# Mutating a minibinder against a DUF6984 protein

The target was a DUF6984 domain-containing protein from the Rhizobium/Agrobacterium group.

Target sequence: MTVIWRELTAAERQIIQRLVRHASHGNIPATWDSEHYRAAEIDAFGSIRLRPRDKADLAAGAAARPVASAYFDDKEKPDPYGPLVDIILFEAAGVLCELQICRSDGGAILREIEADGIFLITCYEQHG

Starting binder: MLRERIRELIEELASLPGFREYTRFSSKEELLEMVESFDEEEAEDLLKVVVNEIRVLRRMIEEERRRRQ

The predicted pose of the binder on its target:
């Protein structure tokens, strides 16, 4: 089965940039620069697998862990009791590997996710 | 009011099995501190999040219960 690797969309790039800026406290490592990556679509929700352009930068054998997460409200009219879209960025050994997107009820996402509309960005501790 | 409602929902969320395992929040105290420090707009966002987390966690609990049957 052939995986199709494409350029990130503007929306995807902006979402990743906001997440990595928060997770790095404004000091984004070169390996988290969104220009370094291409995308492969994983599912119908918009999740993408991330791969660095340079194969020498691929992580080997490391388990994926979350870097940062956020929410997005995809409803046209706000509803505090309705589902939200979960957005989680993953890395393995310092290399971004997946942007996971899923509406919490498993339903179809009703509108394009906008980086300016994501909220409650949570950063995950990198050491334990 | 809004903040009182959020606090009530945080108590409910934190009382559910799996709160620490299946939510991104480490403790009830973390959420309560957010309620105290957030402005009105941030609190409205927090309401959405807490309601969402309760729904997700209750669904996971019910799915786990069915799997054991």
């Amino acid at each position: 089965m052939t995986v199709i690797w494409r350029e990130l969309t503007a929306a995807e790039r902006q979402i990743i940039q906001r997440l990595v800026r928060h997770a790095s406290h404004g000091n984004i490592p070169a390996t988290w620069d969104s220009e370094h990556y291409r995308a492969a679509e994983i599912d119908a929700f918009g999740s993408i697998r991330l791969r660095p352009r340079d194969k020498a930068d691929l992580a080997a054998g490391a388990a994926a862990r979350p870097v940062a997460s956020a929410y997005f409200d995809d409803k046209e009219k706000p509803d505090p009791y309705g589902p939200l879209v979960d957005i989680i960025l993953f890395e393995a050994a310092g290399v971004l590997c997946e942007l996971q997107i899923c509406r919490s009820d498993g339903g179809a996402i009703l509108r394009e996710i906008e980086a300016d509309g994501i909220f409650l960005i949570t950063c995950y501790e990198q050491h334990g | 009011m809004l903040r009182e409602r959020i606090r009530e929902l945080i108590e409910e969320l934190a009382s559910l099995p799996g709160f620490r395992e299946y939510t991104r929040f480490s403790s009830k105290e973390e959420l309560l501190e957010m309620v105290e420090s957030f402005d009105e707009e941030e609190a409205e966002d927090l309401l959405k999040v807490v309601v969402n987390e309760i729904r997700v966690l209750r669904r996971m609990i019910e799915e786990e219960r069915r799997r054991r049957q």

All structures and binding effects described here were predicted by computation rather than measured.

## K48L

With K48L in place, the binder was predicted to fall far short of the starting design, which remained the current lead. Lys48, in binder helix 3, had formed a salt bridge with target Asp73 and packed against Pro80 and Leu84. Branched, uncharged leucine may have fitted poorly, but no reliable pose emerged to separate the effects of shape and charge.

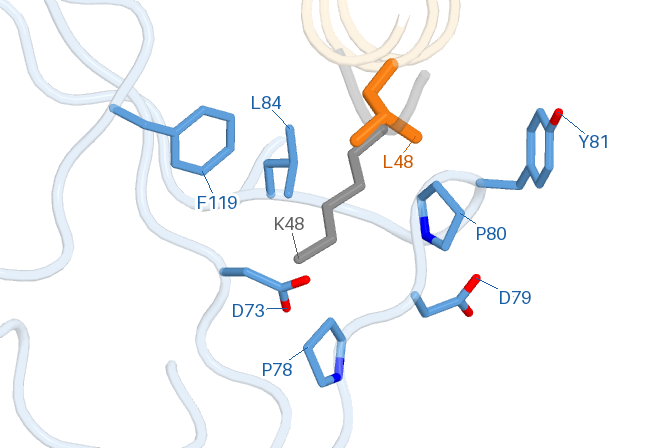
K48L is shown near target Asp73, Pro80 and Leu84, with the old side chain gray, the new one orange and target residues blue. Only one of the repeated predictions is pictured each time, with dashes for its possible hydrogen bonds; the text goes by what most predictions agree on, which may be fewer bonds.

## R24D and V49W

The predicted effect of R24D and V49W on binding was severely detrimental. Binder loop residue Arg24 had hydrogen-bonded to target Ser69 and Tyr71 and paired with Asp86, which an aspartate might repel. Val49, in helix 3, had nestled against target Tyr71, Phe119 and Leu120, perhaps too snugly for tryptophan. The mutant's placement was uncertain, and either mutation could have been responsible.

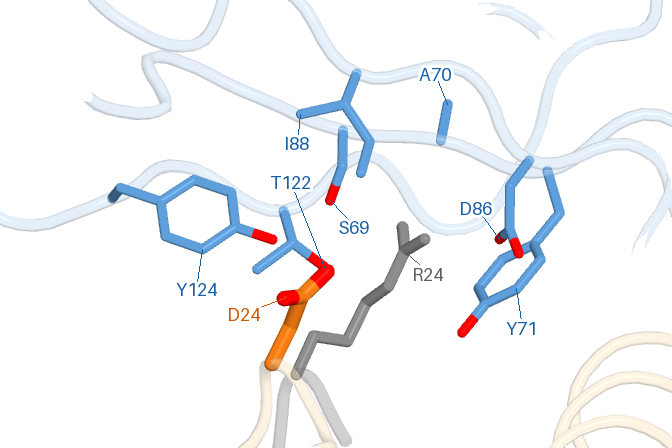
R24D is overlaid on the earlier pose near target Ser69, Tyr71 and Asp86.

## D45M and V49F

It seemed that D45M and V49F left predicted affinity far lower, with no dependable pose. Both sites in helix 3 had touched target Phe119. Methionine and phenylalanine added hydrophobic surface, which helps only where there is room, so crowding was a possible cause.

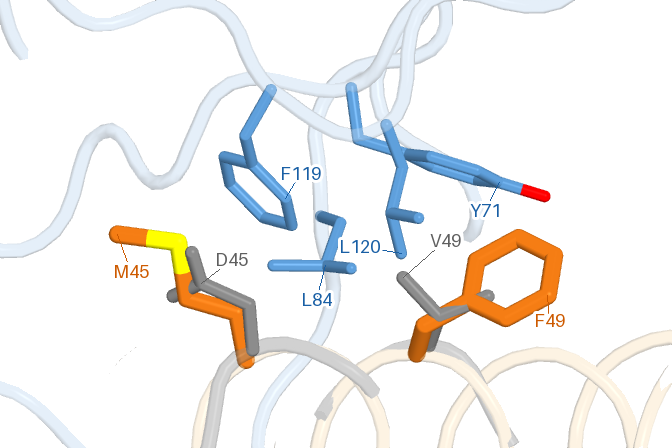
V49F and D45M are overlaid on the earlier pose near target Tyr71, Phe119 and Leu120.

## V49Y and N52V

For V49Y with N52V, the computed binding verdict was strongly unfavorable, and the pose was unresolved. Binder Asn52 had hydrogen-bonded to target Ser104 and the Leu84 backbone, which valine's side chain cannot do. Every aromatic at position 49 had now fared badly, suggesting limited space, though each came with a second mutation.

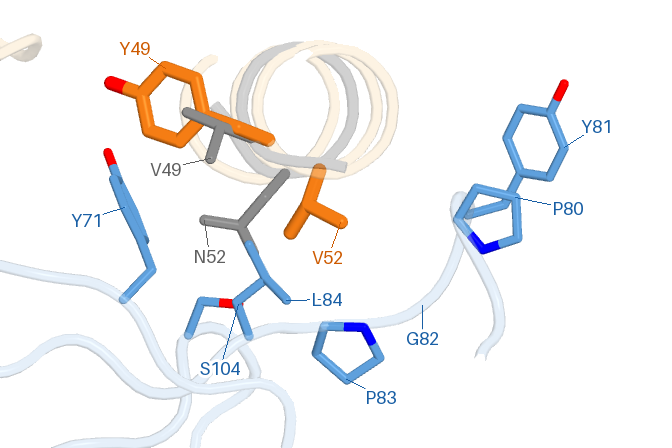
N52V and V49Y are overlaid on the earlier pose near target Tyr71, Leu84 and Ser104.

## R55N

Modelled binding of the R55N mutant showed a gain, and it became the current lead. Arg55, in helix 3, had hydrogen-bonded to the backbone of target Tyr81 and Gly82 and rested on Gly82. Asparagine kept only the Tyr81 bond, while binder Arg59 gained packing against target Asp105. A shorter, less flexible side chain may have served this loop at a lower entropic cost.

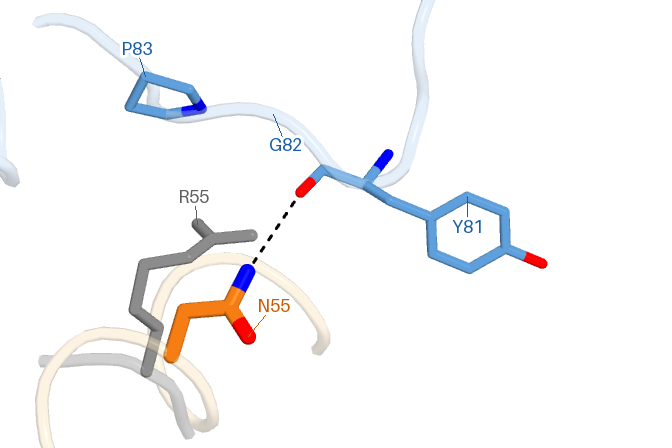
R55N is shown beside target Tyr81, Gly82 and Pro83.

## D45M, L47V and K48Q

With D45M, L47V and K48Q in place, the binder was predicted to do far worse than the current lead. These helix 3 positions had contacted target Phe119, Pro80, Leu84 and Asp73. Valine has less reach than leucine and favors helices less, while glutamine is polar but cannot form a salt bridge. Without a trustworthy pose, the loss could not be apportioned.

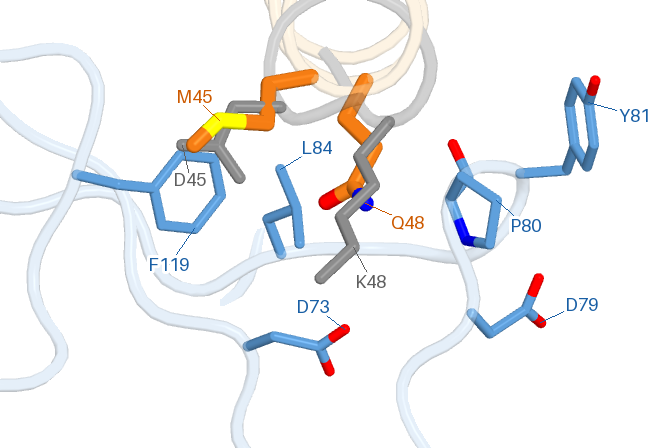
K48Q and D45M are shown near target Asp73, Pro80, Leu84 and Phe119.

## R24Y, L46F, K48H and R59K

The computed effect of R24Y, L46F, K48H and R59K was highly detrimental, and no convincing complex formed. Rigid rings replaced the binder's flexible partners for target Asp86 and Asp73, as well as Leu46, which had only grazed target Leu120. Lysine kept the charge at position 59 but might have missed arginine's bond to the target Ser104 backbone. Any of these could have contributed.

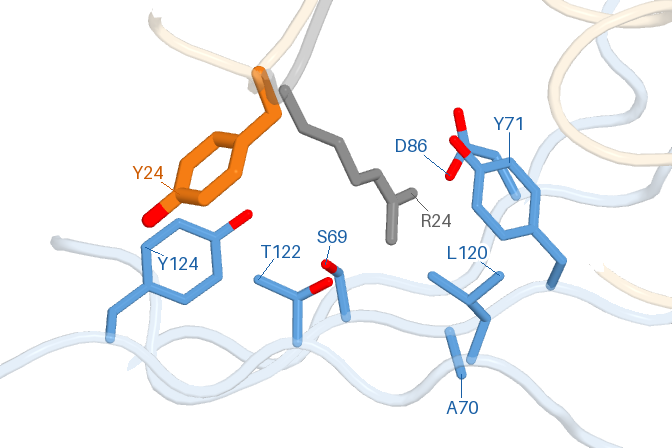
R24Y is overlaid on the earlier pose near target Ser69, Tyr71 and Asp86.

## L46Y, L47M, N52Y and E53D

Together, L46Y, L47M, N52Y and E53D seemed to leave predicted affinity much lower, with the pose in doubt. In helix 3, positions 46 and 47 had met target Leu120 and Pro80. Tyrosine may have been too large for Asn52's place beside target Leu84 and Ser104, and aspartate too short to keep Glu53's hydrogen bond to target Tyr71.

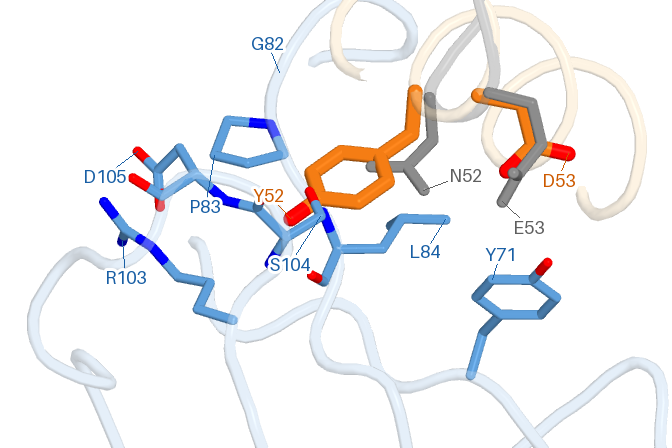
N52Y and E53D are overlaid on the earlier pose near target Tyr71, Leu84 and Ser104.

## F38Y and L46P

For F38Y with L46P, the predicted verdict was very unfavorable, and the binder found no secure placement. Binder loop residue Phe38 had packed on target Leu120, with Leu46 at its edge. Tyrosine added a hydroxyl near this hydrophobic patch. Proline, which cannot donate a backbone hydrogen bond, may have distorted helix 3.

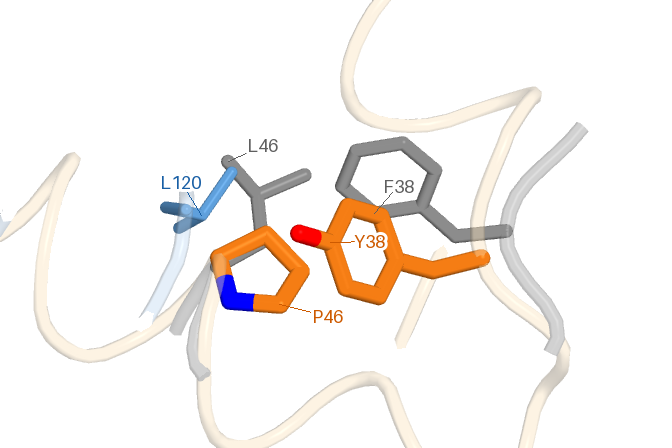
F38Y and L46P are shown near target Leu120.

## E36D and D45N

Predicted binding of the E36D and D45N mutant surpassed the current lead, and both mutations were carried forward. Position 36, in binder helix 2, made no lasting target contact before or after. Asn45 packed on target Phe119 as aspartate had, and binder Phe25 gained contact with target Leu120. A neutral amide may have suited the aromatic ring better than a charge, although D45N was never tested alone.

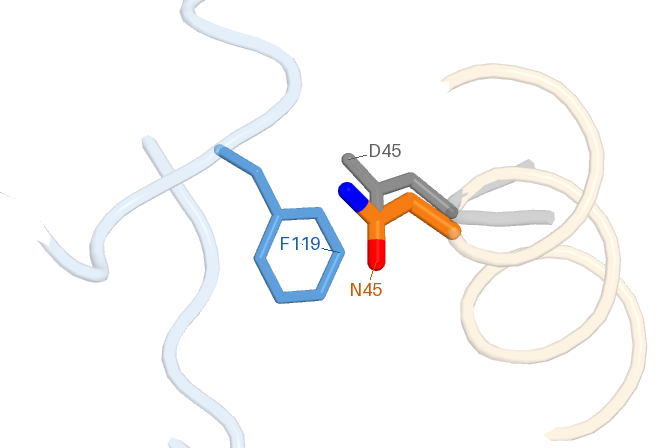
D45N is shown beside target Phe119.

## R24P, E30M and K48M

With R24P, E30M and K48M in place, the binder was predicted to outbind the current lead, which it replaced. Pro24 gave up arginine's bonds to target Ser69, Tyr71 and Asp86 and packed on Thr122 and Tyr124 instead. Met30, in helix 2, brushed target Thr122, where glutamate had made no stable contact. Met48 lost the salt bridge to target Asp73, kept Pro80 and Leu84, and added Phe119. Binder Asn52 also gained a hydrogen bond to target Asp86, and Glu53 packed on target Tyr71.

Neither salt bridge was therefore essential in this combination. Long, unbranched methionine resembles lysine in shape, which may be what leucine lacked at position 48, but the gain belonged to the three mutations together.

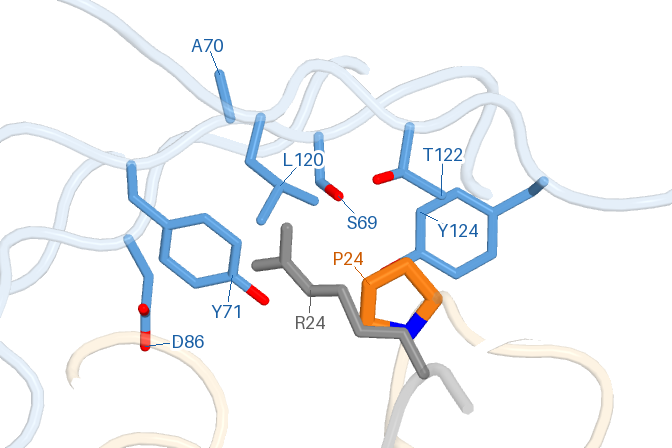
R24P is shown near target Tyr71, Asp86, Thr122 and Tyr124.

## V51D

The modelled effect of V51D on binding was sharply detrimental. Asp51, in helix 3, still packed on target Tyr81 as valine had, and binder Phe38 gained contact with target Leu120, so the contacts alone did not explain the loss. Stripping water from a carboxylate beside an aromatic ring, with no compensating partner, was a plausible cost.

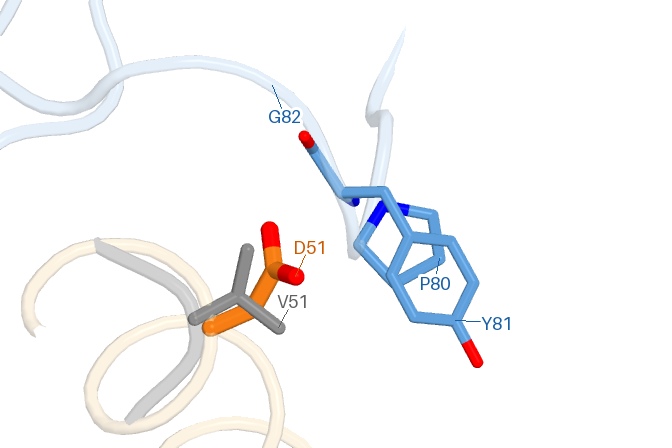
V51D is shown beside target Pro80, Tyr81 and Gly82.

## L47I, N52H and R59G

It appeared that L47I, N52H and R59G left predicted affinity far lower. Ile47 lost leucine's faint contact with target Pro80. His52 kept hydrogen bonds to target Asp86 and Ser104 and added packing on Tyr71 and Ser104, but lost the Leu84 backbone bond. Gly59 no longer reached target Ser104 or Asp105. Elsewhere, binder Met48 left target Leu84, while Phe38 met Leu120. The weakened hold on Leu84, or glycine's tendency to loosen helices, may have outweighed the new packing.

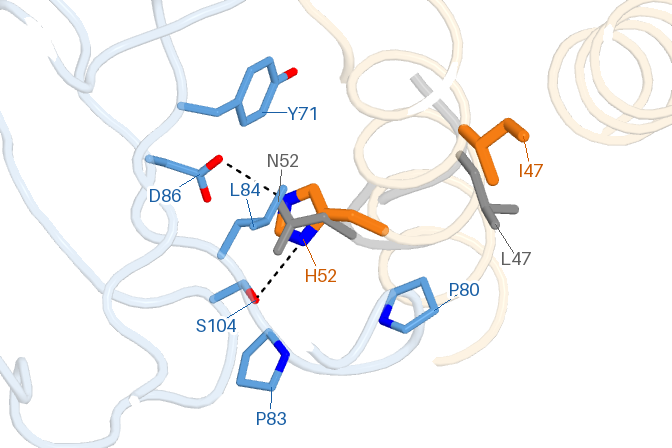
N52H and L47I are shown near target Tyr71, Pro80, Leu84, Asp86 and Ser104.

## E53V and R59N

For E53V with R59N, the computed verdict was heavily unfavorable, and no credible pose remained. Valine removed a negative charge near target Asp86 but could not supply binder Glu53's hydrogen bond to Tyr71. Asn59 may have been too short to reach target Ser104 and Asp105. Relieving the repulsion, if it helped at all, was not enough.

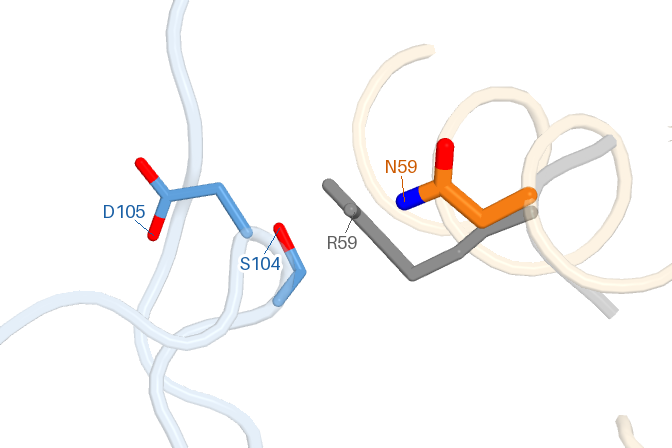
R59N is overlaid on the earlier pose near target Ser104 and Asp105.

## R5E, E11D, S37T and R59Q

Modelled binding of the R5E, E11D, S37T and R59Q mutant showed a gain, making it the current lead. In binder helix 1, Glu5 hydrogen-bonded to target Tyr81 as arginine had. Positions 11 and 37, in helices 1 and 2, had no persistent target contact before or after. Gln59 only skimmed target Ser104 and Asp105, so Arg59's hydrogen bond was dispensable here. The contacts did not account for the improvement.

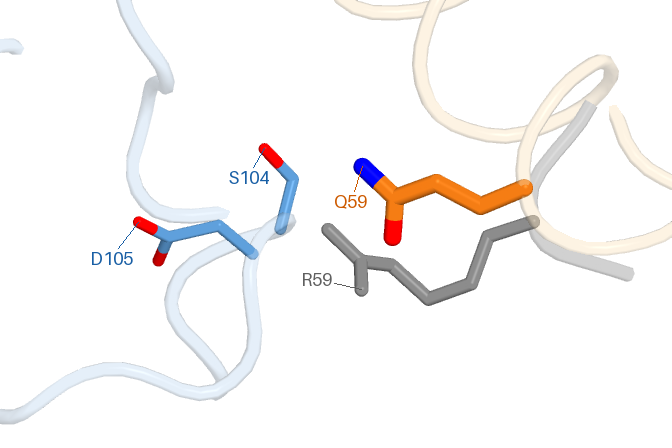
R59Q is shown near target Ser104 and Asp105.

## L46F

With L46F in place, the binder was predicted to underperform the current lead. Phe46, in helix 3, packed on target Leu120 as leucine had, and binder Met34 joined it there, but Met48 lost contact with target Phe119. The larger ring may have disturbed the neighboring packing.

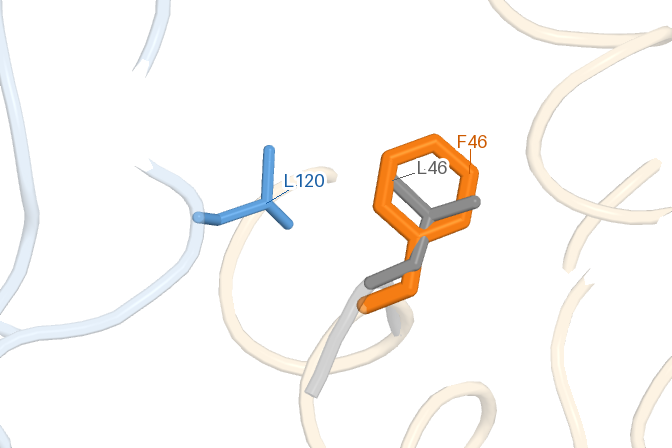
L46F is shown beside target Leu120.

## The final design

The best design overall carried R5E, E11D, R24P, E30M, E36D, S37T, D45N, K48M, R55N and R59Q. It was predicted to bind far better than the starting design, with a confidently modelled interface.

Final binder: MLREEIRELIDELASLPGFREYTPFSSKEMLLEMVDTFDEEEAENLLMVVVNEINVLRQMIEEERRRRQ

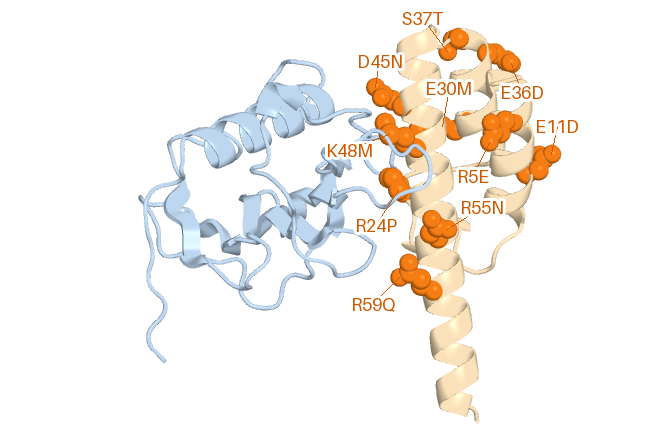
The final complex is shown with the target pale blue, the binder pale orange and the side chains that differ from the start as orange spheres.

## What the predictions favored

Binder helix 3 carried most of the interface, and the predictions favored modestly sized hydrophobic side chains along it: Leu46 on target Leu120, Val49 against Tyr71, Phe119 and Leu120, and Val51 on Tyr81. Flexible Met48 spanned target Pro80, Leu84 and Phe119. In the binder's loop, Pro24 and Phe25 extended the packing across target Leu120, Thr122 and Tyr124.

The favored polar contacts came from binder Asn52, bonded to target Asp86, Ser104 and the Leu84 backbone, and from Glu53 and Glu5, bonded to target Tyr71 and Tyr81. Neutral amides were accommodated at binder positions 45, 55 and 59, and the original salt bridges could be given up.

Single mutations gave the clearest warnings, against leucine at binder position 48, aspartate at 51 and phenylalanine at 46. On weaker evidence from combined mutations, the predictions also disfavored aromatics at 49, proline or glycine within helix 3, and replacing Asn52 or Glu53.